Interviewer: The target is an Actinomycetes pyridoxamine 5'-phosphate oxidase N-terminal domain-containing protein: MELTGMDSGSHGVAIRMNSPRDDLDPDLLRIVADHQESILITLRRDGRPQSSNVIHLWEPETASALISVTAPRAKSRNVERDPRVSLHVLGDGFFSAYAVAEGTGTLSPVAAAPDDPTVDLLVDWYRAFRNEDHPDWDDYRAAMVREQRRLLRVRVERVYGMTRLPR

The starting design is a 79-residue minibinder: MDDDDDYRLNDRDRREEMREFLRELRQHARRIVEIVEALAEVASSGSGDPEELAELLKELRKEVVKAEDLVWNFFTDPV

A model of the two together, with the target as the first chain:
Amino acid sequence: MELTGMDSGSHGVAIRMNSPRDDLDPDLLRIVADHQESILITLRRDGRPQSSNVIHLWEPETASALISVTAPRAKSRNVERDPRVSLHVLGDGFFSAYAVAEGTGTLSPVAAAPDDPTVDLLVDWYRAFRNEDHPDWDDYRAAMVREQRRLLRVRVERVYGMTRLPR
Amino acid sequence: MDDDDDYRLNDRDRREEMREFLRELRQHARRIVEIVEALAEVASSGSGDPEELAELLKELRKEVVKAEDLVWNFFTDPV
């Protein structure tokens, strides 16, 4: 929890602890935070953009998007080779707001055992995605290993797009 | 693998993934039907053991969640 009572008595111009990135447009970041469906763009070996549908979660503490991927997919292999990625997030439709988050992708190790740290990360990811516990965590953990899952973290460095006017 | 950038260009592999997805989804559907039939049997038994019903409902939820996860995984896949 970053909003503890530590803000009491703090005044004036000072660097705030745990503040969001002030070099990123907060209205555009809210689009990223408020939507979970997006298009991940990675770079093929020849430099051509490759896009894919993903589910992302926003981690505000690190200004990062978290994505569960499988190791054999192109998106995972592309990021291993070239970590530059973009995440295109649509608001409520084509003529609605959108944000494009540009950043650097890092990959956890591939899930190798049901109790390894990668699977712990994937459990946390799923719980946040569903906003509830999985009804059978043992089965979920086993599935992460079978599927060769890993966590892709996109640390956002730039964001651009279009926000809607206030209603 | 020199063509590791574009999984979607192989139509045969994509059809095989669809078949496997449907096979797994059908297996979940069959287990769901089996659990519903067991629920119906317990509910019609006259005594309706509440603990047995609760366990069957937990198993039903597990299968439903697994089927939903399978659908999400399939739609976030192609490359």

Where does it sit?

Designer: Mostly, its second helix lies across a site combining nonpolar target residues, such as Val54, Phe129 and Pro135, with charged ones, such as Arg73, Arg130, Glu132 and Arg149. Every structure and binding outcome here is computed rather than measured.

Interviewer: What do the binder swaps Asp4Glu + Asp5Asn do?

Designer: Predicted binding is essentially unchanged. Neither position, in the N-terminal loop, holds the target before or after, although binder Asp3 now meets target Arg45. The start remains the working design.

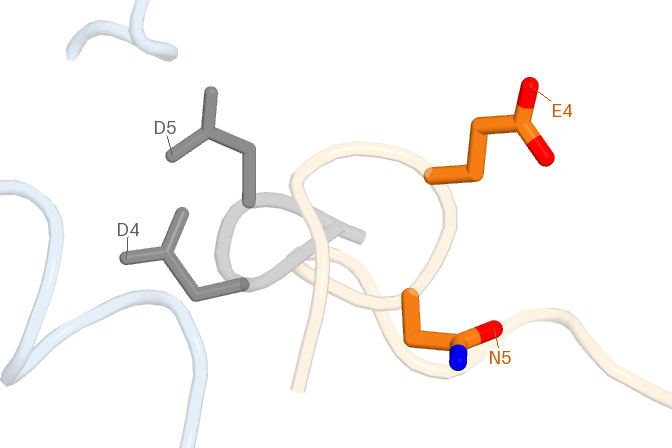
Asp4Glu + Asp5Asn, with old side chains gray and new ones orange; target residues, otherwise blue, are too distant to appear. These views use one predicted model apiece and draw its polar contacts as dashes; the text goes by what most predictions agree on, which may be fewer bonds.

Interviewer: And Tyr7Gly + Arg8Glu + Val79Tyr?

Designer: These are expected to enhance affinity, giving a new working design. The old loop residues made little contact. Now binder Gly7 and Tyr79 form backbone hydrogen bonds with target Ala74 and Lys75, respectively. Binder Glu8 makes a salt bridge with target Arg44, which probably repelled the arginine, and hydrogen-bonds to target Gln50. No single swap can take the credit.

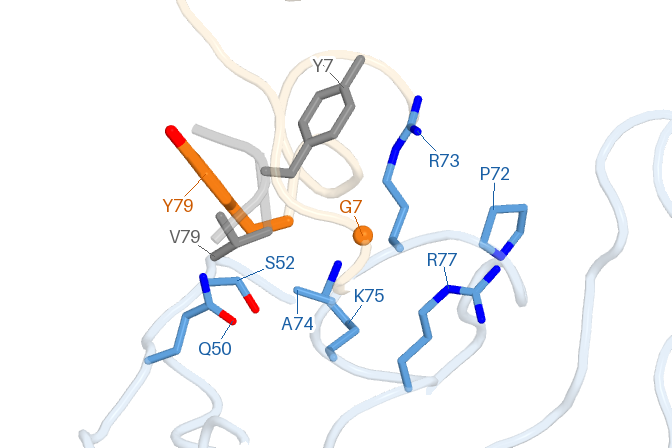
Val79Tyr + Tyr7Gly near target Gln50, Ala74 and Lys75.

Interviewer: What about Asp5Tyr + Glu8Arg?

Designer: The pair is predicted to impair binding and is dropped. Binder Asp5 and Glu8 had salt bridges with target Arg77 and Arg44, respectively, and their replacements hold neither. This positive patch seems to prefer an acidic partner.

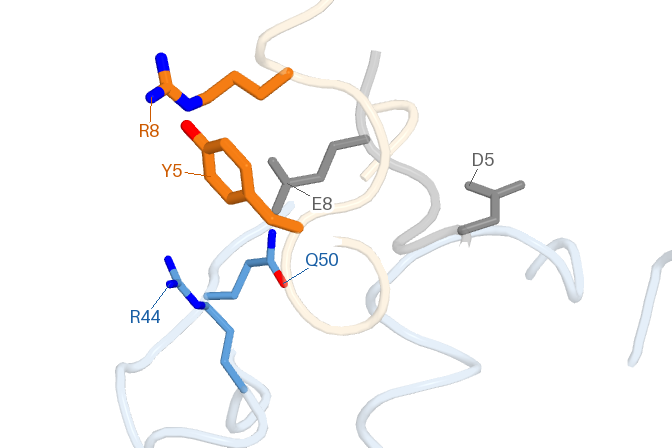
Asp5Tyr + Glu8Arg beside target Arg44 and Gln50.

Interviewer: How does Phe75His + Pro78Gln fare?

Designer: It is predicted to improve binding, so both swaps stay. On the binder's second helix, Phe75 only grazed target Asn53, whereas histidine's polar ring hydrogen-bonds to it. Tail position 78 just brushes target Arg73 either way, but neighbouring binder Asp77 gains a salt bridge with target Arg149. Either swap could be responsible.

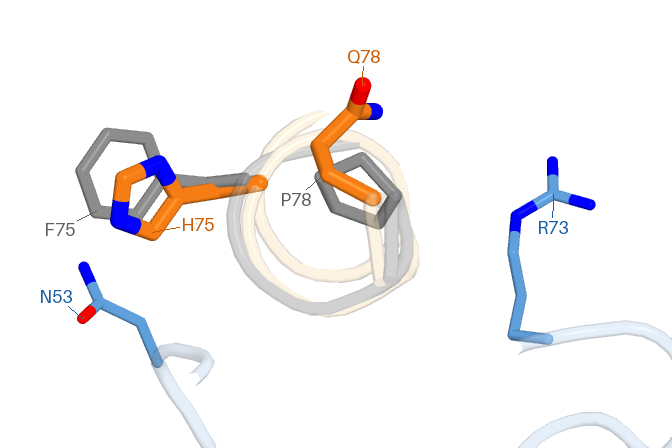
Phe75His + Pro78Gln with target Asn53 and Arg73.

Interviewer: What happens with Met1Val + Glu34Ala?

Designer: Expected affinity holds level, and the working design stands. Neither the binder's N-terminus nor this first-helix position engages the target with either side chain.

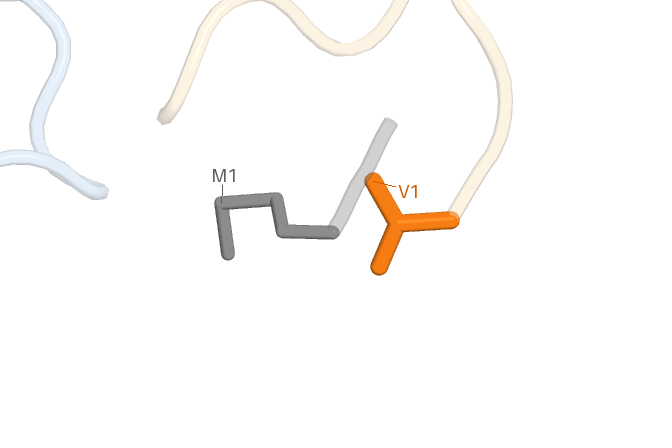
Met1Val, with no target residue close enough to draw.

Interviewer: And Arg61Trp + Asp77Met?

Designer: That design is predicted to diminish binding sharply and is discarded. These second-helix positions had salt bridges with target Glu132 and Arg149, respectively. Binder Trp61 instead rests on target Pro135, and binder Met77 against target Thr70 and Arg149. Nonpolar contact apparently cannot replace the charge pairing, though the two losses cannot be weighed separately.

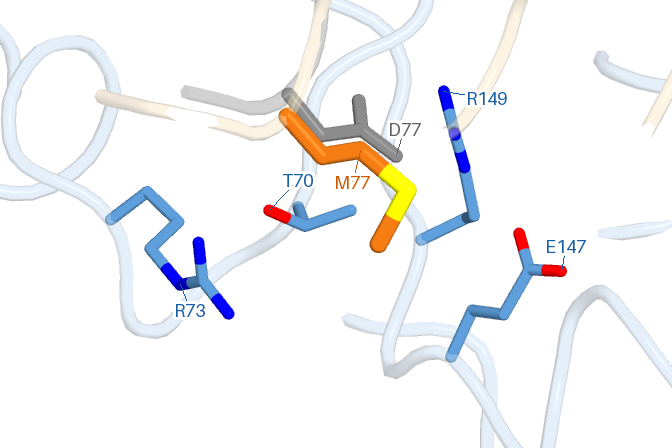
Asp77Met among target Thr70, Arg73, Glu147 and Arg149.

Interviewer: What of Ile35Leu + Val36Ile + Gly46Asp?

Designer: They are predicted to be tolerated, without benefit, and are not kept. These first-helix and loop positions have no lasting target contact in either design.

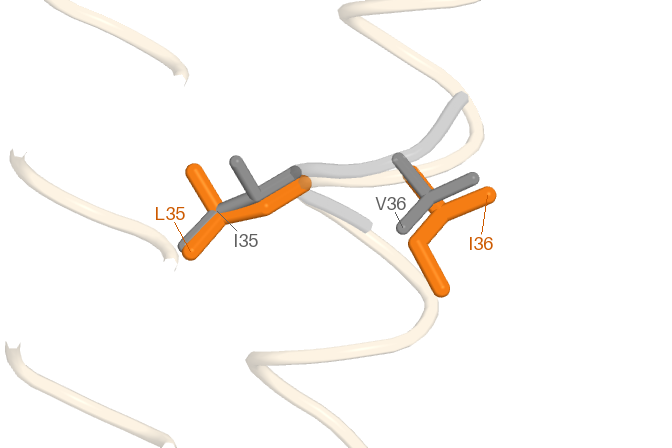
Ile35Leu + Val36Ile, with no target residue in range.

Interviewer: How about His75Pro + Tyr79Phe?

Designer: This is predicted to be severely damaging, so neither is retained. Binder His75 hydrogen-bonded to target Asn53, and binder Tyr79 to the backbone of target Ala74 and Lys75. The new design cannot be placed reliably, leaving its contacts unknown. Proline lacks a backbone amide hydrogen and may distort the helix end, but that is inference.

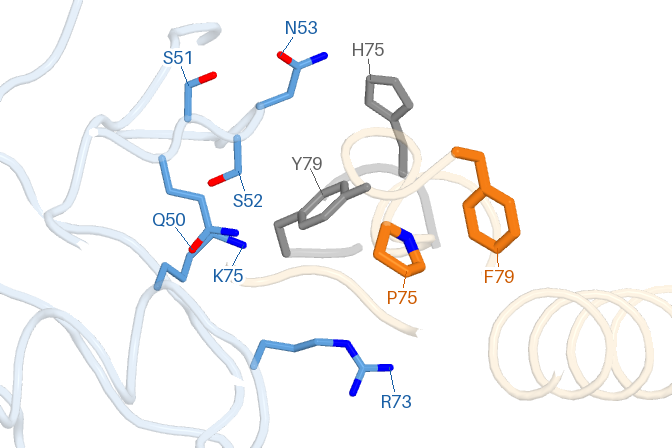
His75Pro + Tyr79Phe overlaid on the earlier pose, near target Ser52, Asn53 and Lys75.

Interviewer: And Met1Asn + Tyr79Glu?

Designer: The predicted effect is neutral, and the working design is unchanged. Binder position 1 stays free. Binder Glu79 keeps the backbone bonds to target Ala74 and Lys75 and leans on target Ser52, suggesting that this attachment needs no aromatic ring.

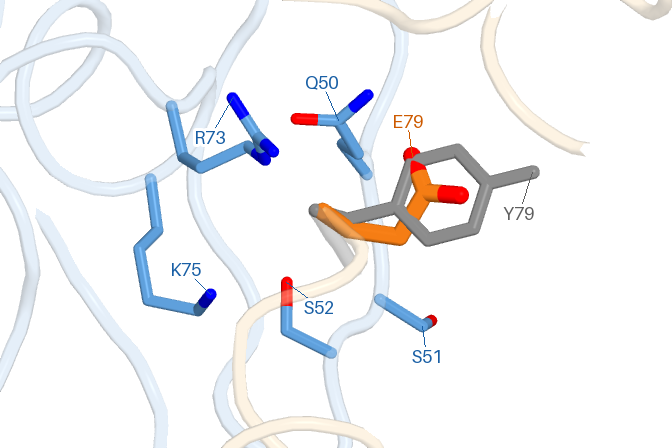
Tyr79Glu beside target Ser52, Arg73 and Lys75.

Interviewer: What comes of Asp69Tyr + Thr76Val?

Designer: These second-helix swaps are expected to reduce affinity and are set aside. Binder Asp69 had a hydrogen bond to target Tyr126 and a salt bridge with target Arg130. Tyrosine loses both, lying against target Tyr126 and Tyr140 instead. Binder Val76 preserves threonine's contacts with target Val54 and Lys75, but not Asn53. Losing the carboxylate, the hydroxyl or both plausibly explains the cost.

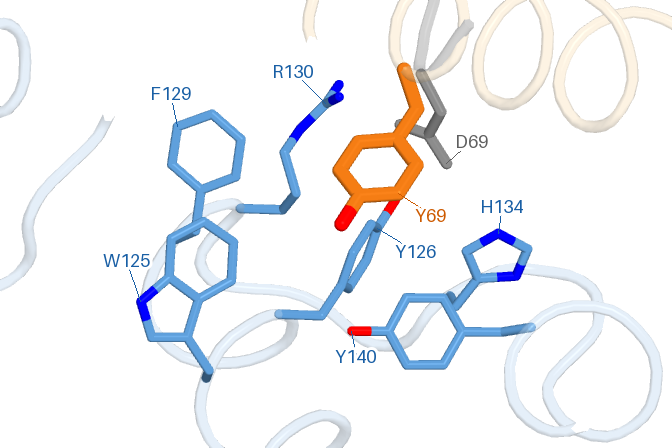
Asp69Tyr amid target Tyr126, Arg130 and Tyr140.

Interviewer: What about Asp5Tyr + Val65Ile?

Designer: Both are predicted to be tolerated, with no gain, and neither is adopted. Binder Asp5 by now only skims target Arg77, while tyrosine reaches target Arg44. At second-helix position 65, either side chain sits against target Pro135. This suggests Glu8Arg was the costlier half of Asp5Tyr + Glu8Arg.

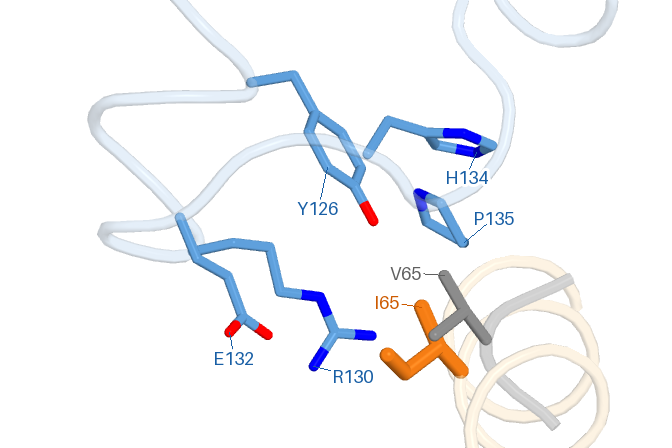
Val65Ile near target Arg130, His134 and Pro135.

Interviewer: And Val65Ile + Asn73Leu?

Designer: Together they are predicted to impair binding and are left out. Binder Ile65 still meets target Pro135 and seemed harmless before, so suspicion falls on Asn73Leu, further along the helix. Asparagine hydrogen-bonded to target Arg149; leucine merely presses against target Glu147 and Arg149, probably a poor match for their charges. Binder Asp77 also loses its bridge to that arginine.

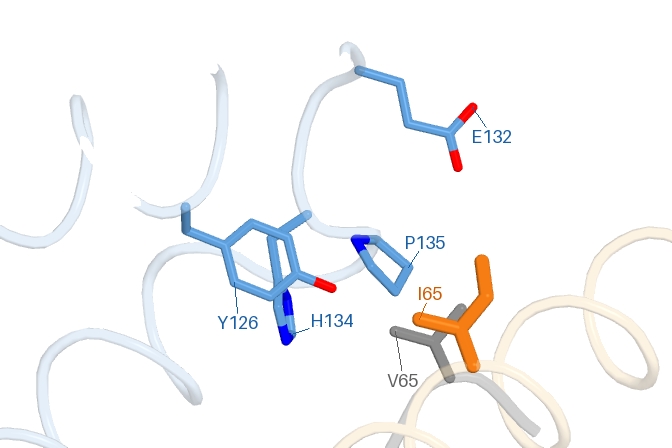
Val65Ile with target Tyr126, Glu132, His134 and Pro135.

Interviewer: How does Asp3Ala + Asp5Glu do?

Designer: It is predicted to boost binding and joins the working design. Binder Asp3 was free, and alanine only grazes target Pro72 and Arg73; binder position 5 remains peripheral. The benefit may be indirect, since in the same loop binder Asp6 gains a salt bridge with target Arg81, and binder Gly7 a backbone hydrogen bond to target Arg73.

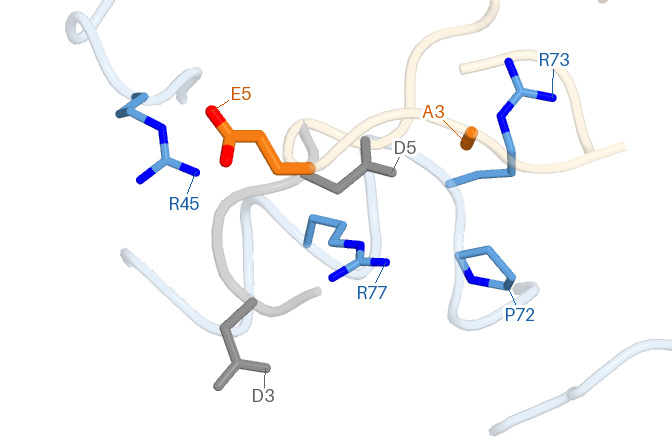
Asp3Ala + Asp5Glu near target Arg45, Pro72, Arg73 and Arg77.

Interviewer: What about Met18Arg + Glu37Ala?

Designer: Predicted affinity hardly moves, so they are passed over. Both first-helix positions stay off the target, though some contacts shift elsewhere.

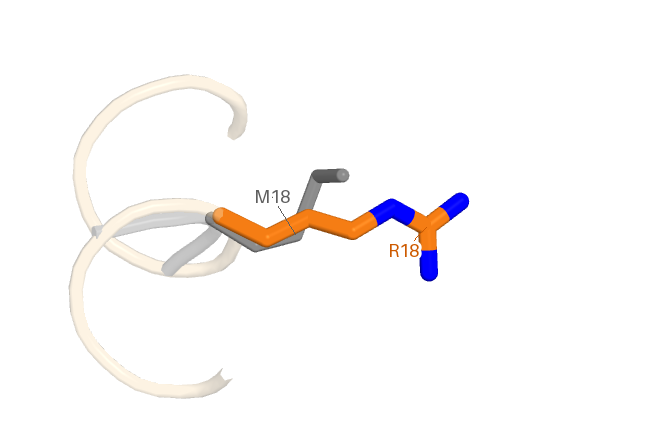
Met18Arg, with no target residue nearby.

Interviewer: And Trp72Ile + Phe74Tyr?

Designer: The pair is predicted to be advantageous and is kept. On the second helix, binder Trp72 lay against target Ile55 and Phe129, and the smaller isoleucine retains only the latter. Binder position 74 has no persistent contact either way. The contacts do not explain this gain.

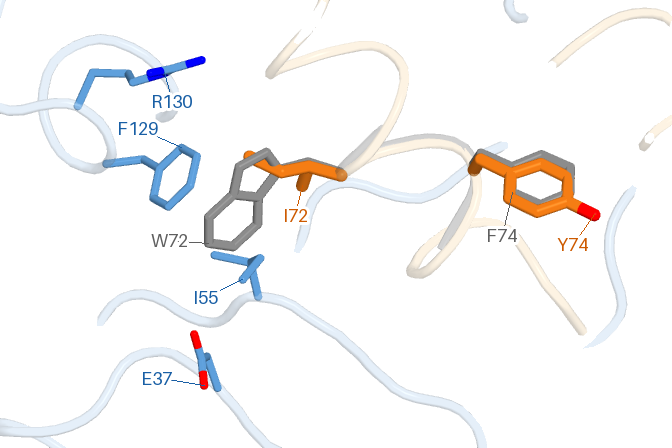
Trp72Ile + Phe74Tyr with target Glu37, Ile55, Phe129 and Arg130.

Interviewer: Which design comes out best overall?

Designer: That one, with a confidently modelled interface and predicted binding far better than the start's. It carries Asp3Ala + Asp5Glu + Tyr7Gly + Arg8Glu + Trp72Ile + Phe74Tyr + Phe75His + Pro78Gln + Val79Tyr.

Its sequence is: MDADEDGELNDRDRREEMREFLRELRQHARRIVEIVEALAEVASSGSGDPEELAELLKELRKEVVKAEDLVINYHTDQY

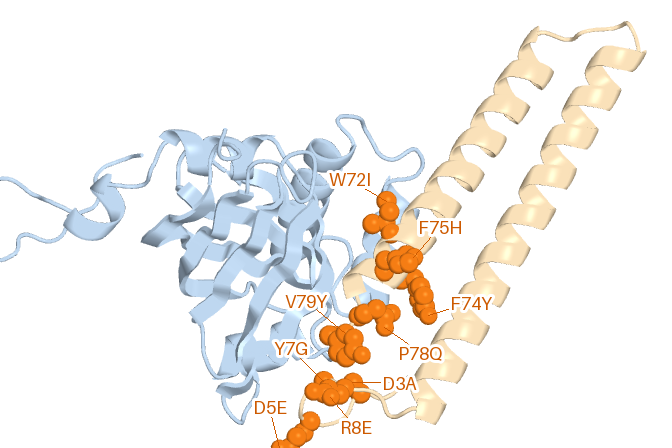
The whole final complex, target pale blue and binder pale orange, with side chains that differ from the start as orange spheres.

Interviewer: So what does this target want from a binder?

Designer: The predictions favor acids facing its arginines: binder Glu8 at target Arg44, binder Glu68 and Asp69 at target Arg130, and binder Asp77 at target Arg149. Binder Glu5 and Asp6 also reach target Arg45, though position 5 appears permissive. Binder Arg61 supplies the opposite charge for target Glu132.

Between these, modest nonpolar side chains suffice, with binder Val65 on target Pro135 and binder Ile72 on target Phe129. Polar residues are favored at binder positions 73, 75 and 76, although the first two show no steady contact in the final model. Binder Gly7 and residues 76 to 79 secure target Arg73 to Lys75 through backbone hydrogen bonds.

With the caution that these swaps came in groups, the predictions argue against a positive charge at binder position 8, proline near the second helix's end, and trading salt bridges or hydrogen bonds for hydrophobic bulk.